The target is the bacterial mutator protein MutT4. Its site includes an acidic helical patch (Glu58, Glu61, Glu62), the basic residues Arg16 and Arg44, nonpolar surfaces around Trp37, Phe39, Leu82 and Phe87, and loops carrying Asp83 and Glu111.

The binder is a nanobody. All structures here are predicted, and every verdict on binding is computed from them rather than measured.

Target sequence: MTDITVDLNGYCVNLRVAAIVTRGTEVLLCRPRGHDWWFLPGGRIKTNEDSHAALHRELTEEIGPGFEVIRPTVIVENFFDLDGTRFHELCTIYEVAWNGGELNGNPAEYEEVFAWFPREQLADIVLKPDFLKEPINNPQPGLQLIVNRDN

Starting nanobody: QVQLVESGGGLVQAGGSLRLSCAASGFKFRKYNFGWYRQAPGKQRELVAAIIFDRFKKYGDSVKGRFTISRGNAKNTVYLQMNSLSVEDTAVYYCARGHEAFPFGFAGEEPDYWGQGTQVTVSS

In silico complex, binder last:
């Protein structure tokens, strides 16, 4: 199985998953080492892999067992340009509950910094993409579709 | 621990070719995008080439058509094939990475880790 990224008529087309992992009123974010901006844990979907399976695989690797995948909550259609390359990304975001103790992913392959944030603190951090602050803080009862176009 | 180790630099005559390698370890290689940067004496470090999401390749204007970036995911290695070298290509070449959640090396995202660099010297 191979990560799904395709060149279609000059567009970089990605399929991704991400998780809003919660522990009480806190949400789990991750950050690349050496930076001060945060993002949701997740990754690219592989060929012949549904989004639930991809999310479970990514989270097991990153934070270890002890989570429960609750439901898909947001689908993002994300369109952006970066230095003349056009991106077309579909990201399925799941609500996930953490019921484990300490995070216990594979430390040898683990590079990202993880931290728990009270939801009220999201306004004070740099989250990428920023538009995800709203659905994290105001989850809808059904599946929400967000279309983002950065020009 | 994260490592990016460049190799393949050296002295070459103008018109010649070199292949640089960047061996990566200590992290999930597939979660990252990679680039090659270079710095000539007295100049700022500049992007030479980037490979985004395993397949989208970008090049600086001065190297387009002469250089090719690639990655071998089975070997956790990034390559830079440099053809038709000229004296202006003399520099220290650095391998760098950035997390795939946000593409780097184009318009503002800085790499989060840099290799030590390898010297390329092109003689006339």
């Amino acid at each position: 199985m191979t990560d799904i990224t395709v060149d279609l008529n000059g567009y970089c087309v990605n399929l991704r998953v991400a998780a809003i992992v919660t522990r009480g009123t806190e949400v789990l974010l991750c950050r690349p080492r050496g930076h001060d901006w945060w993002f949701l844990p997740g990754g690219r979907i592989k060929t012949n892999e549904d989004s639930h399976a991809a999310l479970h695989r990514e989270l097991t690797e990153e934070i270890g067992p002890g989570f429960e995948v609750i439901r898909p909550t947001v689908i993002v259609e994300n369109f952006f340009d970066l230095d003349g390359t056009r991106f077309h990304e579909l990201c399925t975001i799941y609500e996930v509950a953490w019921n484990g103790g300490e995070l216990n992913g594979n430390p040898a392959e683990y590079e990202e910094v993880f931290a728990w944030f009270p939801r009220e603190q999201l306004a004070d951090i740099v989250l990428k993409p920023d538009f995800l602050k709203e659905p994290i803080n105001n989850p809808q009862p059904g599946l929400q579709l967000i279309v983002n176009r950065d020009n | 621990q994260v490592q990016l180790v460049e190799s393949g630099g050296g002295l070459v005559q103008a018109g010649g070719s070199l292949r640089l390698s960047c061996a990566a370890s200590g992290f999930k290689f597939r979660k990252y995008n990679f680039g090659w940067y270079r710095q000539a004496p007295g100049k700022q470090r500049e992007l030479v080439a980037a490979i985004i999401f395993d397949r989208f390749k970008k090049y600086g204007d001065s190297v387009k058509g002469r250089f090719t970036i690639s990655r071998g995911n089975a070997k956790n290695t990034v390559y830079l094939q440099m053809n038709s070298l000229s004296v202006e290509d003399t520099a220290v070449y650095y391998c760098a990475r950035g997390h795939e959640a946000f593409p780097f090396g184009f318009a503002g995202e800085e790499p989060d880790y840099w290799g030590q660099g390898t010297q390329v010297t092109v003689s006339s």

Numbering runs sequentially along each chain, not by an antibody scheme. Each step mutates the current lead, the best nanobody so far.

## Step 1

What happens with Asp54 to Tyr in CDR2, plus Phe102 to Met and Asp112 to Gln in CDR3?

The variant underperforms the starting design in silico. Originally, Asp54 forms a salt bridge with target Arg44, Phe102 rests against target Trp37, Lys128 and Pro129, and Asp112 touches target His35. The variant has no reliable pose, so its contacts are unknown.

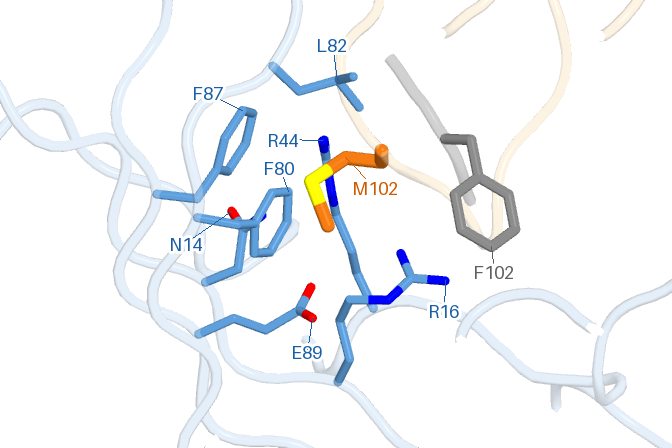
Phe102 to Met near target Arg16, Leu82 and Phe87, with the old side chain gray, the new one orange and target residues blue. Only one of the repeated predictions is pictured each time, with dashes for its possible hydrogen bonds; a bond that most other predictions lack is treated as absent in the text.

## Step 2

How does Asp54 to Arg fare alone?

By the model, it is less likely to bind, and it cannot be placed with confidence. Asp54 lies between target Asp3 and Arg44. Reversing its charge could relieve repulsion from Asp3 but would oppose Arg44, suggesting that the Arg44 pairing matters more.

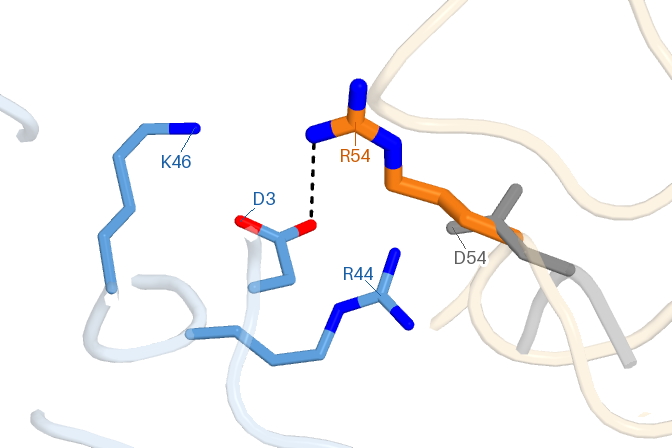
Asp54 to Arg beside target Asp3, Arg44 and Lys46.

## Step 3

What about Asp54 to Gln, with Pro103 to Val and Glu110 to Leu in CDR3?

This set underperforms in silico and yields no dependable pose. In the current lead, Pro103 lies against target Leu82 and Phe87, while Glu110 only grazes target His35. Neutral glutamine cannot keep the salt bridge to target Arg44, though that is only one possible cause.

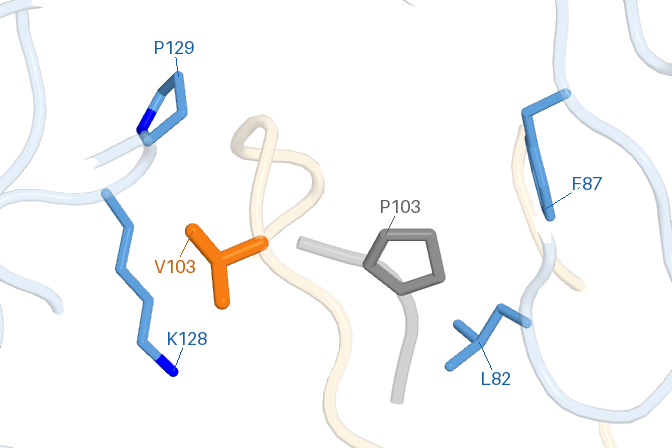
Pro103 to Val, laid onto the earlier pose, near target Leu82 and Phe87.

## Step 4

How does CDR2 respond to Phe53 to Tyr, Asp54 to Glu and Arg55 to Val?

The variant outperforms the start in silico and becomes the current lead. Glu54 preserves the bridge to target Arg44. Val55 gives up a hydrogen bond to the backbone of target Thr5 but lies along Thr5, Val6 and Asp7. Tyr53 keeps target Thr5, Cys12 and Arg44 while losing Asn14 and Phe87. Valine's broader fit along the strand may help, but no mutation is isolated.

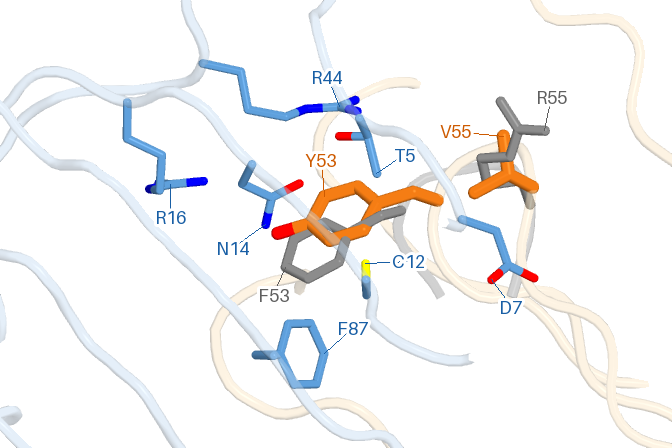
Phe53 to Tyr and Arg55 to Val with target Thr5, Asp7, Cys12 and Arg44.

## Step 5

What follows from Arg30 to Tyr and Tyr32 to Asn in CDR1, together with Glu54 to Ile?

Binding becomes far less likely, by the model, and no trustworthy pose emerges. In the current lead, Arg30 pairs with target Asp3 and Glu58, Glu54 pairs with target Arg44, and Tyr32 just brushes target Glu111. Removing two paired charges plausibly explains the drop.

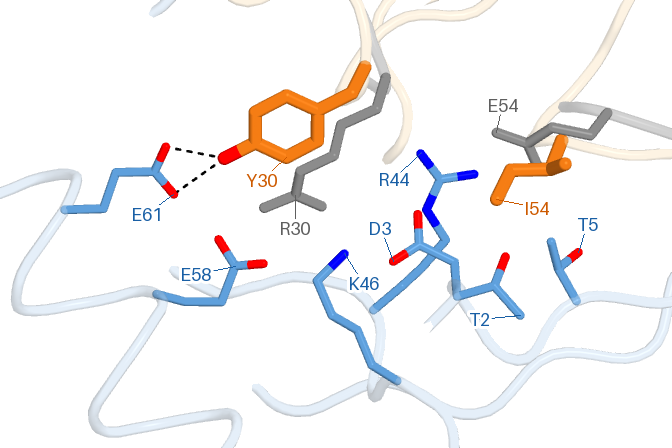
Arg30 to Tyr and Glu54 to Ile near target Asp3, Arg44 and Glu58.

## Step 6

What does Phe56 to Val do in CDR2?

It outperforms the current lead in silico and is carried forward. The ring touches target Asp7, Gly10 and Thr85, whereas valine sits against Cys12 and Thr85. As the sole mutation it earns the credit, perhaps because a compact nonpolar group fits this surface better.

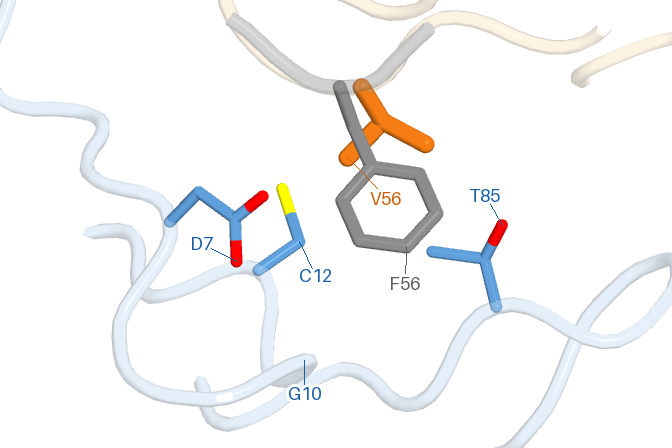
Phe56 to Val among target Asp7, Gly10, Cys12 and Thr85.

## Step 7

How do Gly26 to Ala, Ile52 to Tyr and Glu100 to Asp, one in each CDR, fare together?

They underperform by a wide margin in silico. Ala26 remains peripheral, and Asp100 keeps the salt bridge to target Arg16. Where Ile52 only skims target Phe87, Tyr52 reaches Leu82 and hydrogen-bonds to Asp83. However, the pose shifts, and binder Lys58 loses its bridge to target Asp83 and its hydrogen bond to Thr85. The new contacts may come at the expense of better ones.

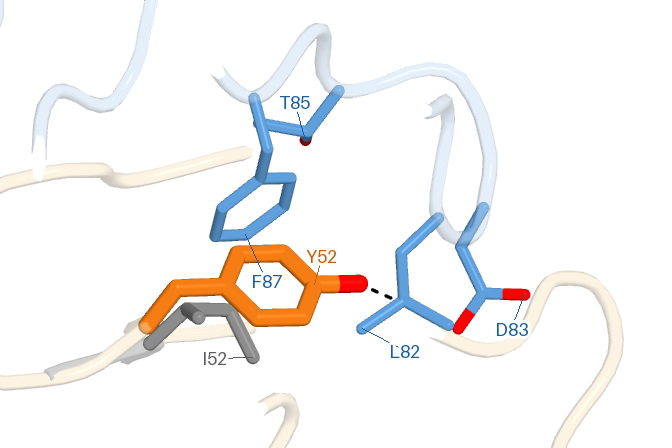
Ile52 to Tyr with target Leu82, Asp83, Thr85 and Phe87.

## Step 8

What is the effect of Lys28 to Thr and Arg30 to Ser in CDR1, with Phe102 to Gly?

The model finds this variant far less likely to bind. Thr28 loses lysine's salt bridge to target Glu61, and Ser30 loses arginine's to target Asp3. Gly102 gains a backbone hydrogen bond to target Arg16 but gives up packing against Pro32, His35 and Trp37. Lost charge pairing and lost packing could both contribute.

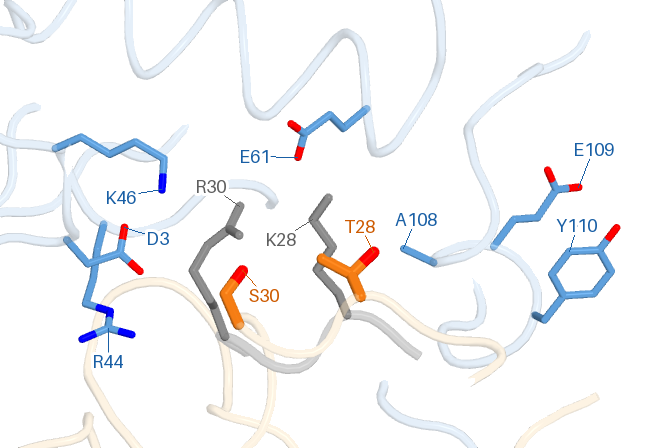
Arg30 to Ser and Lys28 to Thr near target Asp3, Arg44 and Glu61.

## Step 9

What comes of Val55 to His and Lys58 to Tyr in CDR2, plus Pro103 to Val?

In silico, the combination underperforms heavily. His55 retains only Asp7 of the target strand. Tyr58 finds no stable partner, whereas lysine bonds to target Asp83 and Thr85. Val103 still touches target Leu82, so suspicion falls more on CDR2, although CDR3 also loses backbone bonds to target Asp83.

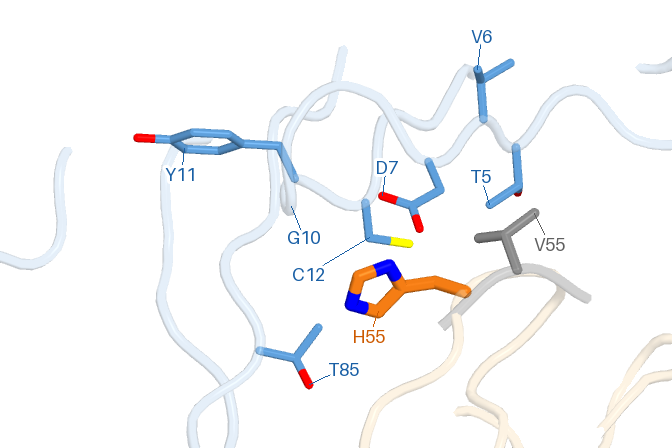
Val55 to His beside target Thr5, Val6 and Asp7.

## Step 10

Where do Lys28 to Ile, Val55 to Glu and Phe102 to Ser leave the design?

It is much less likely to bind, by the model, and its placement is uncertain. Isoleucine cannot form a salt bridge with target Glu61, glutamate would bring negative charge near target Asp7, and serine offers little surface to target Trp37. Any of these could matter.

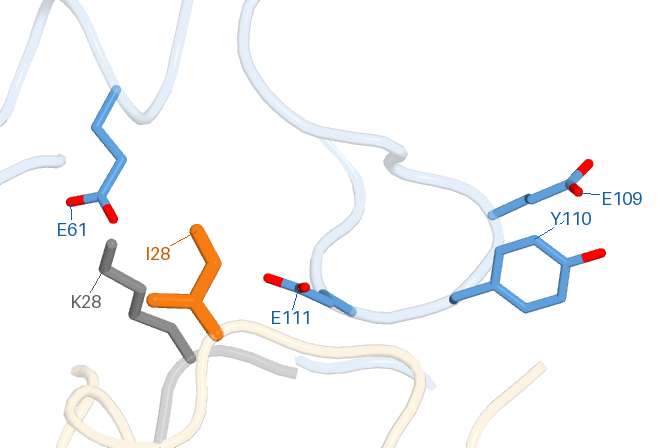
Lys28 to Ile near target Glu61, Glu109 and Tyr110.

## Step 11

What happens with Ile52 to Val, Glu100 to Asp and, also in CDR3, Phe106 to Glu?

The result strongly underperforms in silico. Position 52 still hardly reaches target Phe87. In a shifted pose, Glu106 trades a backbone bond to target Asp83 for a salt bridge with Lys128. Asp100 loses target Arg16 and sits near the like-charged target Glu112, so the new bridge seems not to repay the disruption.

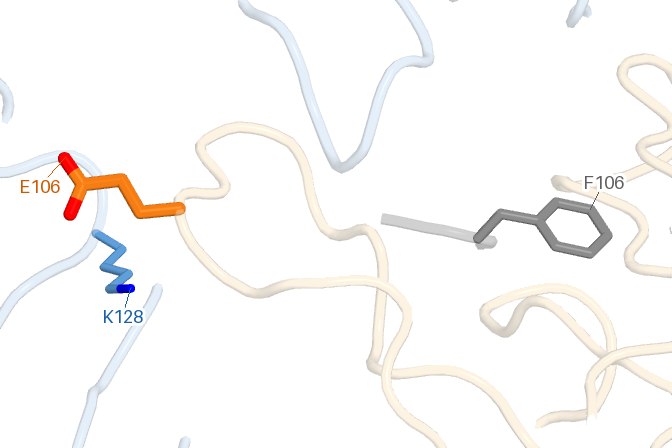
Phe106 to Glu at target Lys128, with the old binder laid onto the new pose.

## Step 12

How does CDR3 respond to Arg97 to Asp, Ala101 to Phe and Phe102 to Ala?

The variant is more likely to bind, by the model, and becomes the current lead. Ala101 touches only target Phe39, but Phe101 spans Arg16, Trp37 and Phe39. Ala102 keeps target Trp37 while releasing Pro32 and His35. Asp97 drops the bridge to target Glu111, which now hydrogen-bonds to binder Tyr113. A ring suits aromatic and arginine neighbours, so moving it one position may drive the gain, though this is not tested alone.

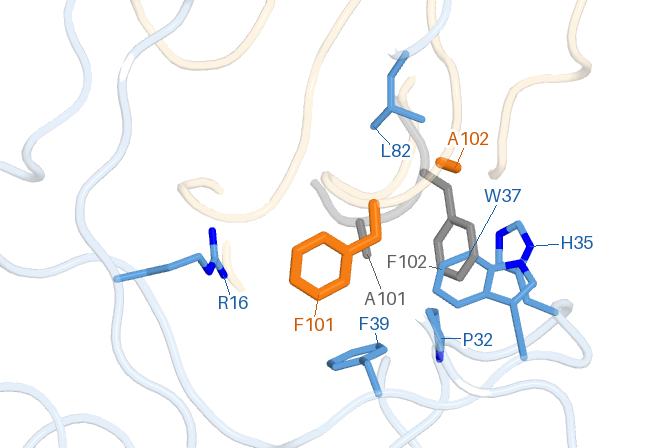
Ala101 to Phe and Phe102 to Ala with target Arg16, Trp37 and Phe39.

## Step 13

What about Phe27 to Met and Lys28 to Gly in CDR1, with Glu54 to Tyr?

These greatly underperform in silico, leaving no reliable pose. In the current lead, Phe27 rests on target Glu111, Lys28 pairs with target Glu58, Glu61 and Glu62, and Glu54 pairs with target Arg44. Losing both charges is a likely cause.

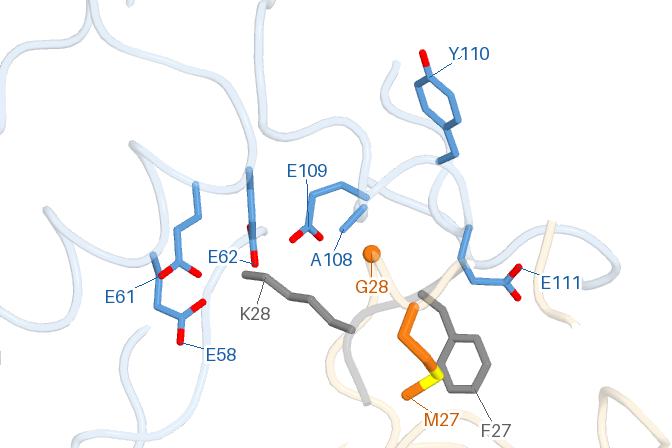
Lys28 to Gly and Phe27 to Met, laid onto the earlier pose, near target Glu58, Glu61, Glu62 and Glu111.

## Step 14

What if two reversions, Tyr53 to Phe and Glu54 to Asp, accompany Gly105 to Ser in CDR3?

By the model, binding is far less likely. Phe53 adds target Cys12, and Ser105 adds contacts with target Asp83. Yet the shorter Asp54 loses target Arg44, and binder residues 106 and 107 lose their backbone bonds to target Asp83. Aspartate makes the Arg44 bridge in the starting design, so its reach apparently depends on context.

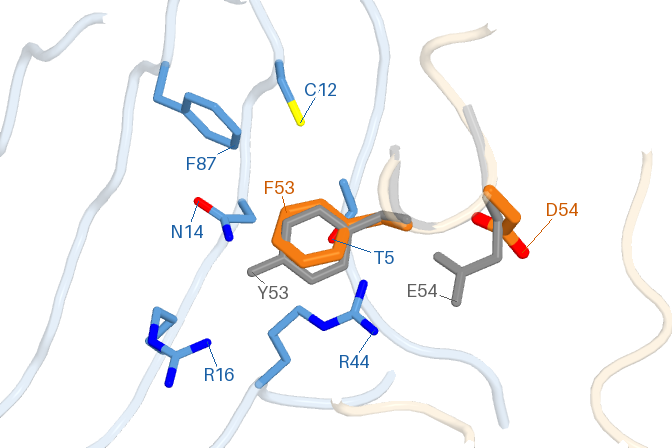
Tyr53 to Phe and Glu54 to Asp with target Thr5, Cys12, Arg44 and Phe87.

## Step 15

How does Glu100 to Trp fare alone?

It underperforms sharply in silico. Tryptophan lies against target Pro32, Trp37 and Phe39 but forfeits the salt bridge to Arg16. Binder His99 also loses target Phe39, and binder Phe101 loses target Arg16. The bulky ring appears to displace its neighbours without making up for the missing charge.

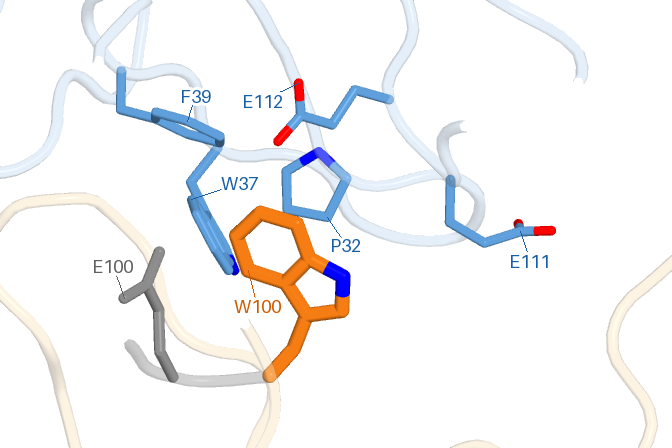
Glu100 to Trp near target Pro32, Trp37 and Phe39, with the old binder laid onto the new pose.

## Step 16

What does Ala107 to Gly do in CDR3?

It performs about the same in silico, so the current lead keeps alanine. Either residue hydrogen-bonds to target Asp83 through its backbone, which suggests that the methyl group contributes little.

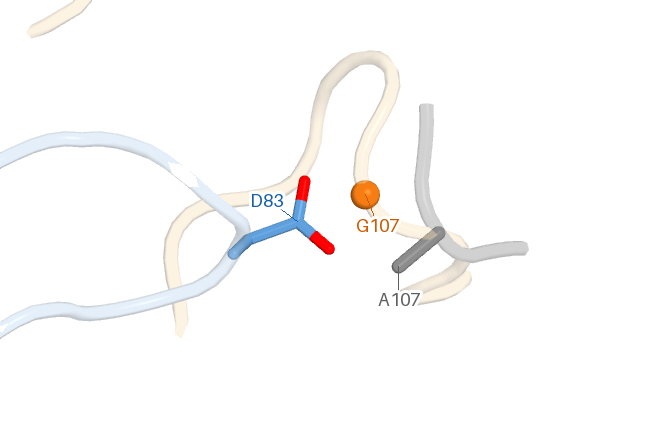
Ala107 to Gly beside target Asp83.

## Step 17

What results from Gly26 to Glu and Phe27 to Leu in CDR1, with His99 to Ala in CDR3?

The model rates this variant much less likely to bind. Glu26 has no lasting contact, and position 27 moves from target Glu111 to Glu109. Ala99 keeps target Pro32 but loses Trp37 and Phe39, and binder Phe101 also loses target Phe39. Thinner coverage of this aromatic patch may be responsible.

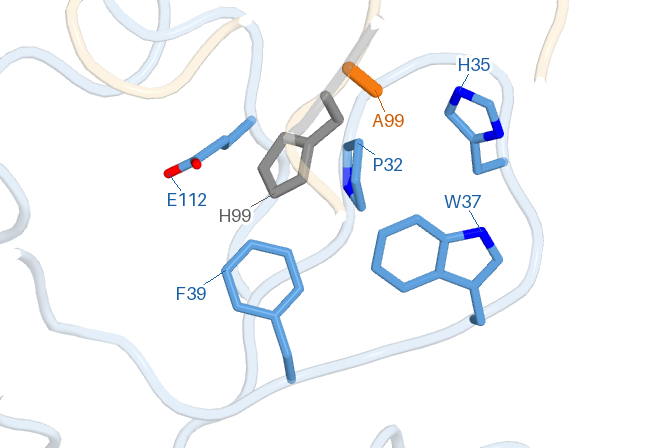
His99 to Ala with target Pro32, Trp37 and Phe39.

## The resulting design

The overall best is the design from step 12, which far outperforms the start in silico and has a confidently predicted interface. It carries Phe53 to Tyr, Asp54 to Glu, Arg55 to Val, Phe56 to Val, Arg97 to Asp, Ala101 to Phe and Phe102 to Ala.

Final nanobody: QVQLVESGGGLVQAGGSLRLSCAASGFKFRKYNFGWYRQAPGKQRELVAAIIYEVVKKYGDSVKGRFTISRGNAKNTVYLQMNSLSVEDTAVYYCADGHEFAPFGFAGEEPDYWGQGTQVTVSS

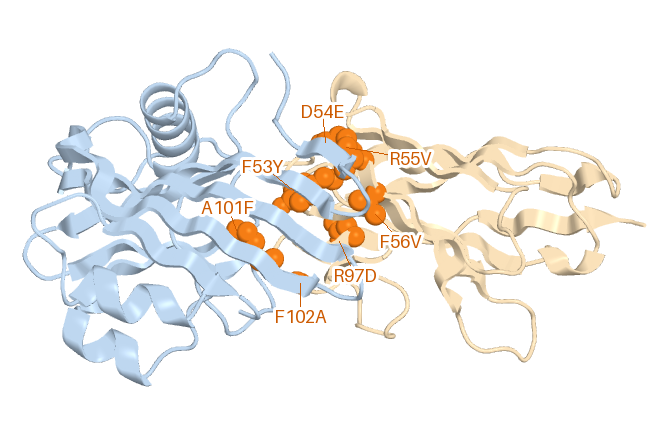
The whole final complex, with the target pale blue, the binder pale orange and side chains that differ from the start as orange spheres.

## What the target wants

The predictions favor matched charges. Binder Lys28, Arg30 and Lys31 face the target's acidic helix, while glutamates at binder positions 54 and 100 meet target Arg44 and Arg16. Every variant without an acid at 54 loses a reliable pose. The evidence for Lys28 and Arg30 comes from combined mutations, and Lys31 is untested.

They also favor side chains sized to their surfaces: compact nonpolar ones at binder positions 55 and 56, and rings at 99 and 101 over target Trp37 and Phe39. With Phe101 present, alanine suffices at 102. Binder Lys58 and the backbone of residues 105 to 107 hold the target's Asp83 loop.

By the model, it is best to avoid stripping CDR1 of positive charge, neutralizing, reversing or shortening the two glutamates, and adding contacts that displace the existing ones around target Arg16 and Asp83.